Client: The target is the head-tail connector protein from Anaerotignum: MKISDLTIEEVKLFCRAEGEAEEDILFAAIMDAGKQFIQSQTGMSEEEIDTKADLTLAFLMLAADMYENRTYTILTSGKTPNINPAASAIINQYCRIIL

The starting antibody Fv, numbered sequentially along each chain, is: VH: EVQLVQSGPELKKPGASVKVSCKASGYSSTLYYMNWVRQAPGQGLEWMGWILSEFSYPTYADDFKGRFVFSLDTSVSTAYLQISSLKAEDTAVYYCEREDREYNWGQGTLVTVSS VL: DIQVTQSPSSLSASVGDRVTITCITSTDARNSVNWYQQKPGKVPKLLISGASSLRPGVPSRFSGSGSGTDFTLTISSLQPEDVATYYCLQYTSSSETFGQGTKVEIK

Here is the predicted structure of the unmutated complex.
């Protein structure tokens, strides 16, 4: 399963959200922030992250963190938040040193 | 119509192993949680954990880390619960429950552990 | 660690009575609480999802309310077929925790 294949409804399911339509804008923002965060941390393009199924799992874990804590703005600021250790471990496997 | 059908009752001795199956039919979704829930005789419901489809990624409640293993075979739409080193206290009904907006429960599998 | 406490642990009421069961969570659940009914010898059945959403086919005498840490299941007019044990469940993206259950009987 690729990140690009995920629907808002699938992300809501993973996050254990009730699927209320008024949260669609929130989940769209969470998904954008999650993609941007993984790209920033790994140095990979959107196309490259889409080739790694374990990054899709990390993305879903990030989305759940942002939803439960309403912290998607922190992720988009470029700061390193306190995220799920399993998601961090997956993302760090793909990290590139950018100097 | 969606349904979860579990394997039949098991009678085991202490120290043995058991594998409970939970076969899904009628579902169209590919991303879902398969939960396992235990109910000892006369007791309440106890969440054991889940396995996330597509990734076969298990999460265990603290009391179920170790002897309890969840697995998933998507080719036959079947989830498994394996319990090793069975103890008398493992005697319970074990339920599977699939979360994909349907919230359907399997019929339960009684596992009895006695000498 | 999440703790979920139901009260009362059991109750006995007459047909037609209003029955209230409460569920207190140790962490802010917002609306992530489900209510289940288990009749004797039967599998559990989901009644209420997301604190207040009545599931299809569940009689309208059942309702759920609350947010944060305090949640309530209400049966507006108890019927004989409502004899069961009721469980609340708090869920997160990584865990689920059942309350200990509330046994409801007809006196």
């Amino acid at each position: 399963m690729k990140i690009s294949d995920l629907t808002i409804e699938e992300v809501k399911l993973f996050c254990r959200a009730e699927g209320e339509a008024e949260e669609d804008i929130l989940f769209a923002a969470i998904m954008d922030a999650g993609k941007q965060f993984i790209q920033s941390q790994t140095g990979m393009s959107e196309e490259e992250i889409d080739t790694k199924a374990d990054l899709t799992l990390a993305f879903l874990m990030l989305a759940a963190d942002m939803y439960e804590n309403r912290t998607y703005t922190i992720l988009t600021s470029g700061k390193t938040p306190n995220i799920n250790p399993a998601a961090s471990a997956i993302i760090n496997q793909y990290c590139r040193i950018i100097l | 119509e969606v349904q979860l059908v579990q394997s039949g009752p098991e009678l085991k001795k202490p120290g043995a192993s058991v594998k409970v199956s939970c076969k899904a039919s009628g579902y169209s979704s590919t991303l879902y949680y398969m939960n396992w829930v235990r109910q000892a005789p006369g007791q309440g419901l106890e969440w054991m954990g889940w396995i996330l489809s597509e990734f076969s990624y298990p999460t265990y409640a603290d009391d179920f880390k170790g002897r309890f293993v969840f697995s998933l075979d998507t080719s036959v739409s079947t989830a498994y619960l394996q319990i090793s080193s069975l103890k008398a206290e493992d005697t319970a009904v074990y339920y599977c429950e699939r979360e994909d907006r349907e919230y359907n429960w399997g019929q339960g599998t009684l596992v009895t552990v006695s000498s | 660690d999440i703790q979920v406490t139901q009260s009362p642990s059991s109750l006995s009421a007459s047909v037609g009575d209003r029955v209230t069961i409460t569920c207190i969570t140790s962490t802010d659940a917002r609306n992530s609480v489900n209510w289940y009914q288990q009749k004797p010898g039967k599998v559990p059945k989901l009644l209420i999802s997301g604190a207040s959403s009545l599931r299809p086919g569940v009689p309208s005498r059942f309702s759920g309310s609350g947010s944060g840490t305090d949640f309530t299941l209400t049966i507006s007019s108890l019927q004989p077929e409502d004899v069961a044990t009721y469980y609340c469940l708090q869920y997160t993206s990584s865990s689920e925790t059942f309350g200990q259950g509330t046994k409801v009987e007809i006196k």

Consultant: Every structure and binding outcome here is a prediction, not a measurement.

Client: Would heavy-chain F55Y/R101N be worth keeping?

Consultant: No, predicted binding declines sharply. In the starting design, heavy-chain Phe55 rests against target Thr56, Leu57 and Leu60, while heavy-chain Arg101 touches target Leu13 and hydrogen-bonds to the Ala17 backbone. The mutant cannot be placed reliably, so neither mutation can be singled out.

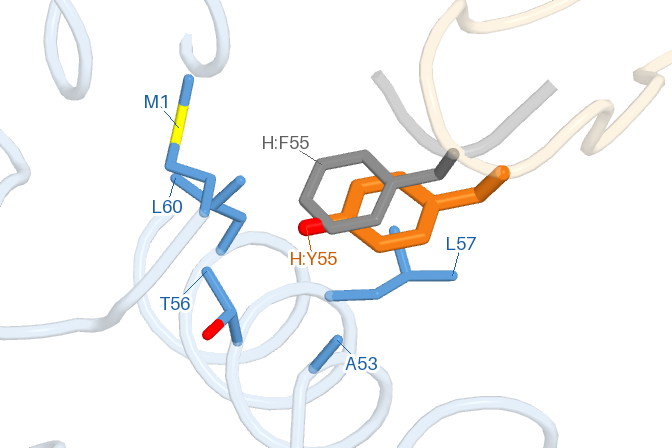
Heavy-chain F55Y, with the old side chain gray, the new one orange, and target Met1, Ala53, Thr56, Leu57 and Leu60 blue. Each close-up shows one of several predicted models, with close polar atoms joined by dashes; the text counts only contacts that most of the models share.

Client: How does heavy-chain Y32M/Y33I with light-chain R30F/E96Y compare with the best design so far?

Consultant: It probably underperforms badly, and no convincing complex emerges. The mutations remove side chains that make polar links: heavy-chain Tyr33 to the target's Phe14 backbone, light-chain Arg30 to its Tyr67 and Glu68 backbone, and light-chain Glu96 to its Arg16. Their combined loss may explain the drop.

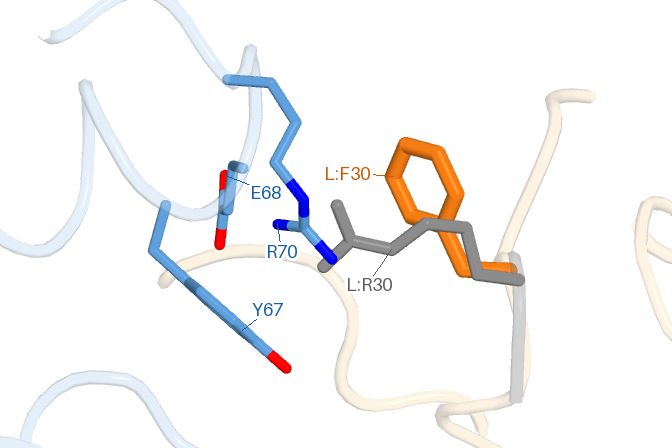
Light-chain R30F laid onto the earlier pose, beside target Tyr67, Glu68 and Arg70.

Client: Does heavy-chain Y32F/Y57A/R101K with light-chain R30H favour binding or disfavour it?

Consultant: Neither, by prediction, so the starting design stays. The antibody sits differently: heavy-chain Lys101 forms a salt bridge with target Glu20, heavy-chain Phe32 meets target Leu26 and Arg70, and light-chain His30 meets target Thr7. This says little about the original interface.

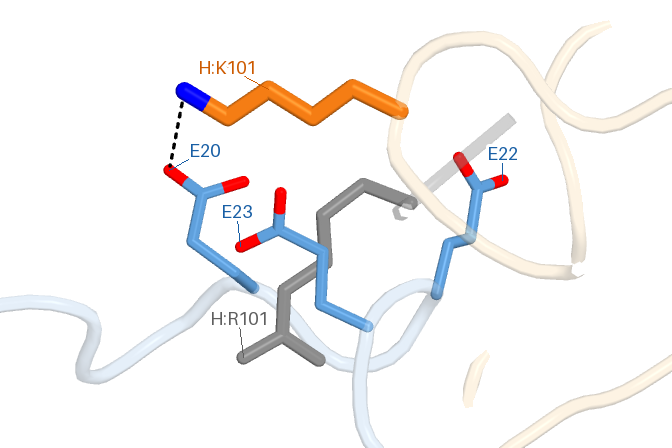
Heavy-chain R101K near target Glu20, Glu22 and Glu23, with the old binder laid onto the new pose.

Client: Is the mutant with heavy-chain Y33E and light-chain T92Q a poorer binder?

Consultant: Yes, it is predicted to be far poorer, with no dependable pose. Heavy-chain Tyr33 lies against target Phe14 and Arg16, and the light-chain Thr92 backbone bonds to that arginine. Swapping the ring for a carboxylate plausibly costs packing, though the glutamine may contribute.

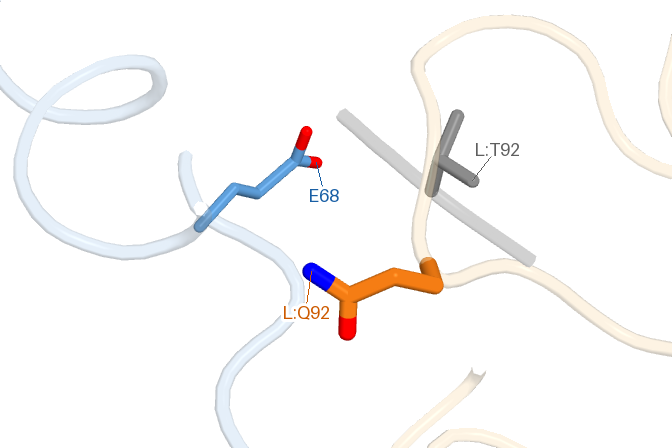
Light-chain T92Q laid onto the earlier pose, near target Glu68.

Client: Before I order heavy-chain L31I/Y33L with light-chain Y91E/T92L, does it hurt binding?

Consultant: Yes, modelled binding suffers severely, and the pose is uncertain. Heavy-chain Tyr33 and light-chain Tyr91 both lean on target Arg16, and both rings disappear. Light-chain Tyr91 also hydrogen-bonds to target Glu18, which a glutamate could repel.

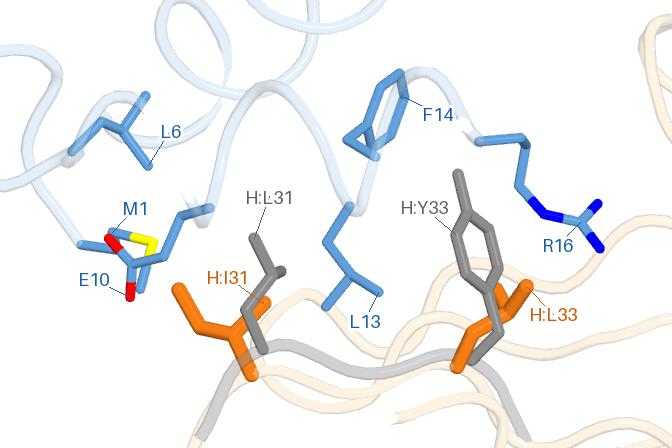
Heavy-chain L31I/Y33L laid onto the earlier pose, near target Glu10, Leu13, Phe14 and Arg16.

Client: How would you characterise heavy-chain Y33V/Y57A with light-chain G50L/T92D?

Consultant: Very unfavourable for predicted binding. The smaller heavy-chain residues presumably give up the tyrosines' contacts with target Phe14, Arg16, Leu57 and Met61, but there is no trustworthy complex to confirm that.

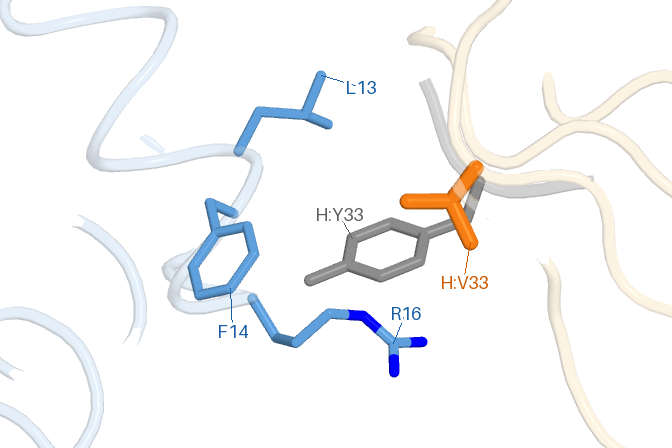
Heavy-chain Y33V laid onto the earlier pose, beside target Leu13, Phe14 and Arg16.

Client: Would heavy-chain Y33F/E54G be worth adopting?

Consultant: Not especially; computed binding barely changes, and it is not kept. Heavy-chain Phe33 loses the hydrogen bond but still sits against target Phe14 and Arg16, while heavy-chain Gly54 lets go of target Met1. This suggests that the tyrosine's ring matters more than its hydroxyl.

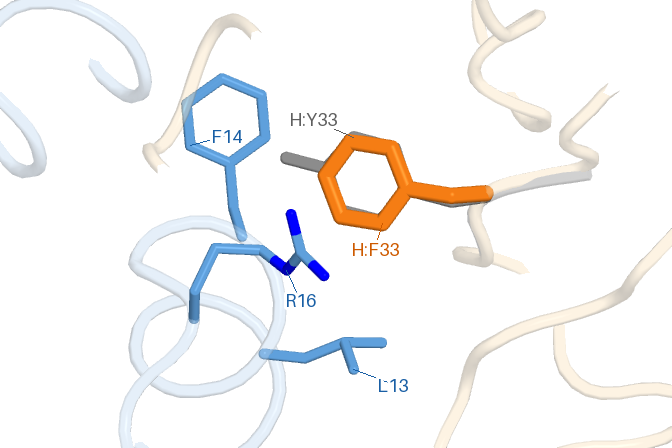
Heavy-chain Y33F with target Leu13, Phe14 and Arg16.

Client: How does heavy-chain L31F/E99Y compare?

Consultant: It probably outperforms the start, and becomes the best design so far. In CDR-H1, Leu31 meets only target Glu10, whereas Phe31 also reaches target Met1, Leu13, Phe14 and Leu60. In CDR-H3, Tyr99 trades a salt bridge with target Arg16 for packing against that residue and Leu13. Covering the hydrophobic patch is a likely benefit, although neither mutation is tested alone.

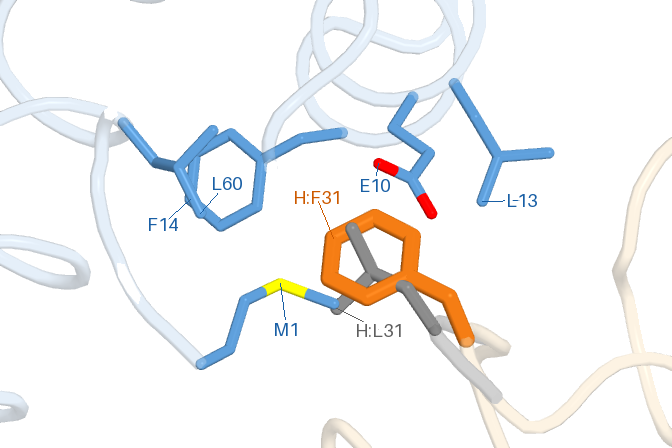
Heavy-chain L31F with target Met1, Glu10, Leu13, Phe14 and Leu60.

Client: On that background, does light-chain S93T/E96V favour binding?

Consultant: It is predicted to disfavour it strongly. In CDR-L3, Ser93 hydrogen-bonds to target Glu68, and Glu96 pairs with target Arg16. The mutant shifts pose, leaving light-chain Thr93 on target Met31 and light-chain Val96 without a steady partner. Losing the charge pair may loosen this loop's hold.

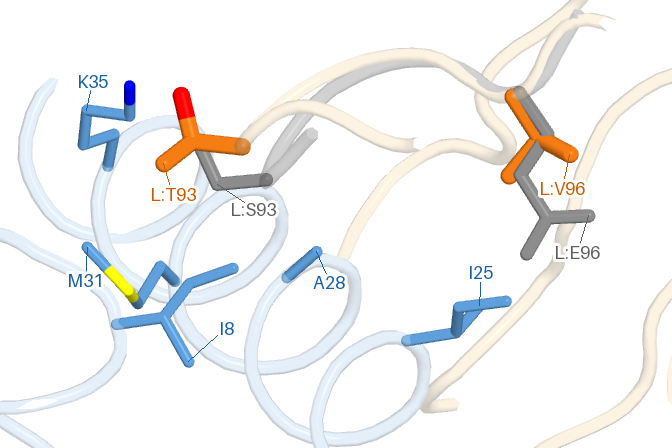
Light-chain S93T/E96V near target Ile25, Ala28 and Met31, with the old binder laid onto the new pose.

Client: Is heavy-chain Y33F/F55Y/Y103Q with light-chain G50L a poorer binder than the best design so far?

Consultant: Yes, much poorer in the prediction. Heavy-chain Tyr55 bonds to the target's Met1 backbone but loses the phenylalanine's contact with target Leu60. Heavy-chain Phe33 keeps target Phe14 but not Arg16, and light-chain Tyr91 loses its bond to target Glu18. Both mutants containing F55Y fare badly, so a hydroxyl may suit that greasy surface poorly, though other mutations accompany it each time.

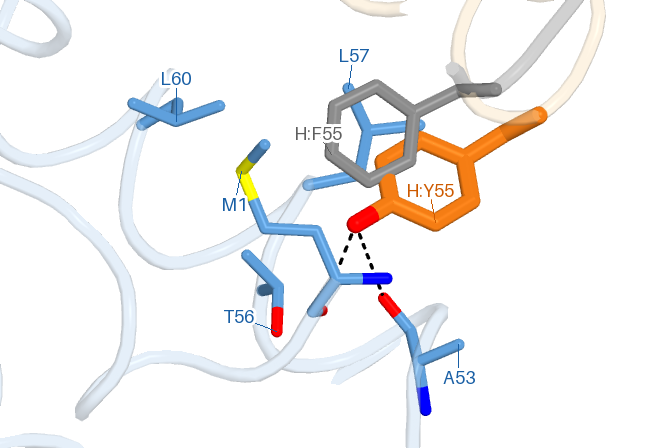
Heavy-chain F55Y with target Met1, Ala53, Thr56, Leu57 and Leu60.

Client: Before heavy-chain Y99I with light-chain N31K/S32R/S93Q goes on the order sheet, does it hurt?

Consultant: No, it actually helps predicted binding, giving a new best design so far. Light-chain Arg32 forms a salt bridge with target Glu68, where serine had no steady contact. Light-chain Gln93 gives up bonds to that glutamate, instead bonding to the target's Phe14 backbone and nestling against its Phe14, Cys15 and Ala64. Heavy-chain Ile99 only grazes the target, so the longer light-chain side chains may supply the gain.

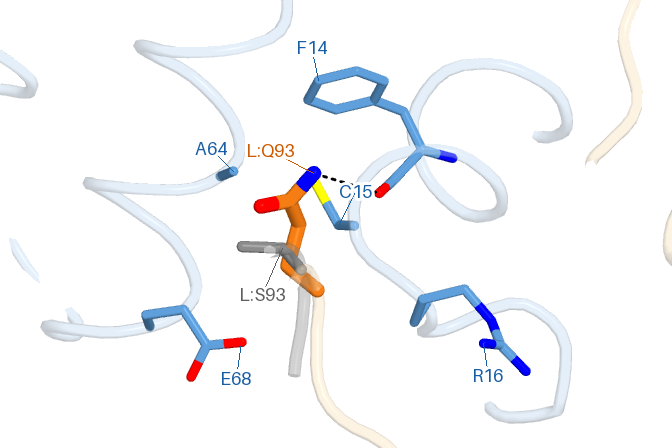
Light-chain S93Q with target Phe14, Cys15, Arg16, Ala64 and Glu68.

Client: What is the effect of adding heavy-chain F31W/Y33W/Y103F and light-chain R32Y?

Consultant: Unfavourable: computed binding suffers. The antibody relocates, with both tryptophans meeting target Met66 instead of the Phe14 patch, and the light-chain salt bridge to target Glu68 disappears. The larger rings may not fit the original site.

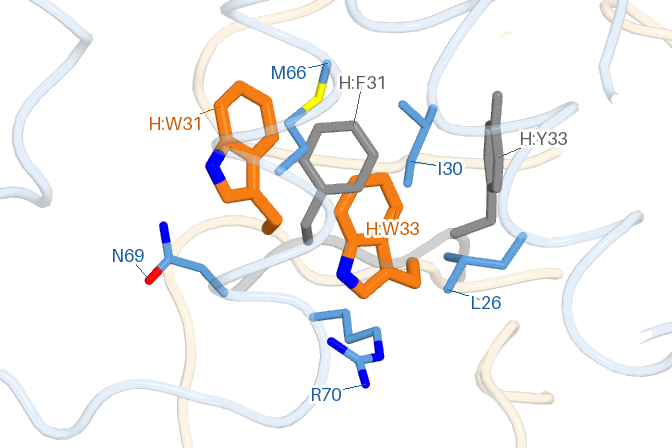
Heavy-chain F31W/Y33W near target Leu26, Ile30 and Met66, with the old binder laid onto the new pose.

Client: Would heavy-chain E54K/I99R be worth keeping?

Consultant: No, binding is expected to decline. Heavy-chain Arg99 gains a salt bridge with target Glu18 but sits near the positive target Arg16. Heavy-chain Lys54 touches target Met1 without the glutamate's hydrogen bond, and nearby aromatic packing thins. Repulsion and lost packing may outweigh the new bridge.

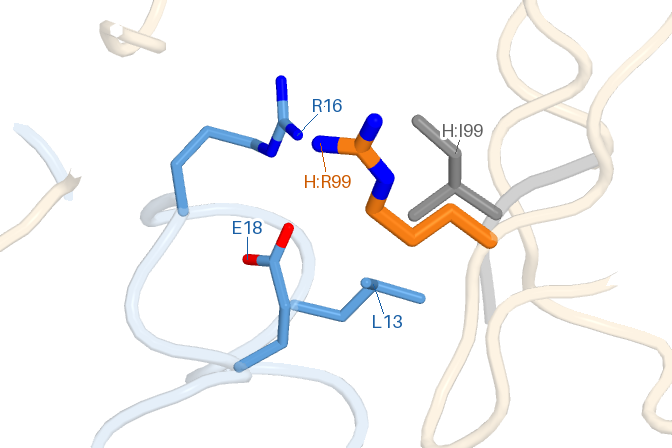
Heavy-chain I99R with target Leu13, Arg16 and Glu18.

Client: How does light-chain K31R/V33L compare with the best design so far?

Consultant: It probably matches it, and is not carried forward. In CDR-L1, Arg31 merely brushes target Glu20, as lysine does, and neither Val33 nor Leu33 steadily touches the target. These conservative changes seem too peripheral to matter.

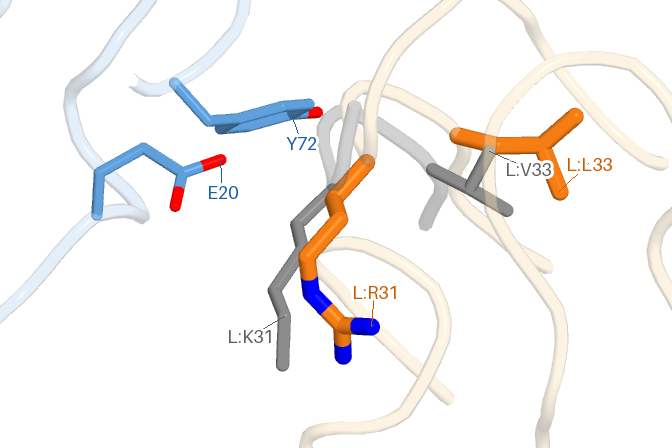
Light-chain K31R/V33L with target Glu20 and Tyr72.

Client: Does heavy-chain Y57L with light-chain R32Q/Y91W/Q93W favour or disfavour binding?

Consultant: It disfavours predicted binding. Light-chain Gln32 cannot keep the salt bridge to target Glu68, and light-chain Trp93 retains packing but loses the bond to the target's Phe14 backbone. Heavy-chain Leu57 meets target Leu57 instead of Met61. A new bond from light-chain Trp91 to the target's Arg16 backbone apparently fails to compensate.

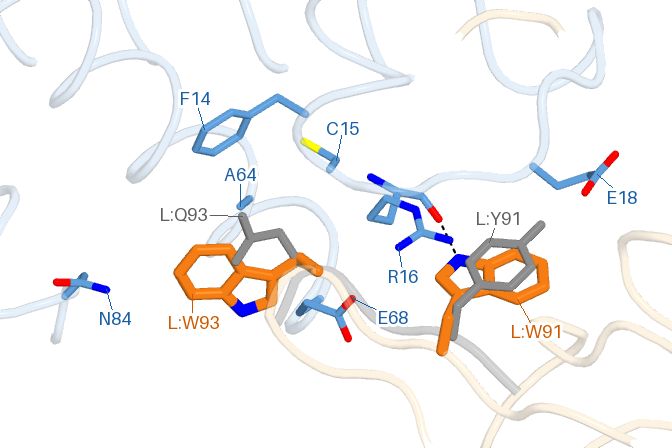
Light-chain Y91W/Q93W with target Phe14, Cys15, Arg16, Ala64 and Glu68.

Client: Which design is best overall?

Consultant: The one carrying heavy-chain L31F/E99I and light-chain N31K/S32R/S93Q. It is predicted to bind far better than the start, with moderate confidence in its interface: VH: EVQLVQSGPELKKPGASVKVSCKASGYSSTFYYMNWVRQAPGQGLEWMGWILSEFSYPTYADDFKGRFVFSLDTSVSTAYLQISSLKAEDTAVYYCERIDREYNWGQGTLVTVSS VL: DIQVTQSPSSLSASVGDRVTITCITSTDARKRVNWYQQKPGKVPKLLISGASSLRPGVPSRFSGSGSGTDFTLTISSLQPEDVATYYCLQYTQSSETFGQGTKVEIK

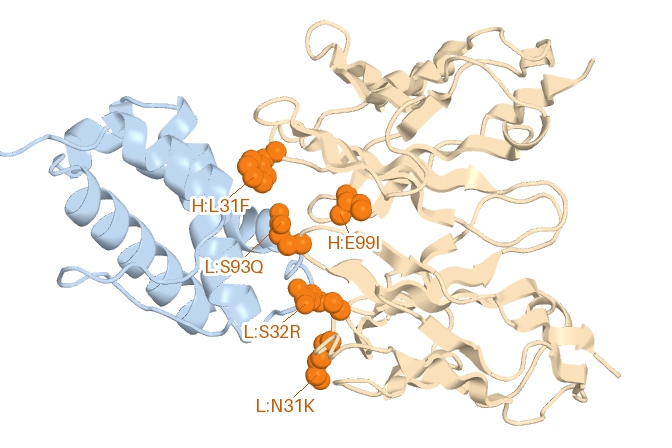
The final complex, with the target pale blue, the binder pale orange, and side chains that differ from the start as orange spheres.

Client: What does this target want from a binder?

Consultant: The predictions favour aromatic cover for the target's hydrophobic surface around Leu13, Phe14, Leu57, Leu60 and Met61. That comes from heavy-chain Phe31, Tyr33, Phe55 and Tyr57, and phenylalanine can be tolerated at heavy-chain position 33. Beside that surface they favour matched polar partners: light-chain Glu96 and Tyr91 at target Arg16, light-chain Arg32 at target Glu68, light-chain Gln93 at the target's Phe14 backbone, and heavy-chain Tyr103 at target Glu18.

They argue against non-aromatic residues at heavy-chain position 33, tryptophans at heavy-chain 31 and 33 together, tyrosine at heavy-chain 55, a positive charge at heavy-chain 99, and removing either light-chain salt bridge. Because the mutations come in groups, each of these preferences remains an inference.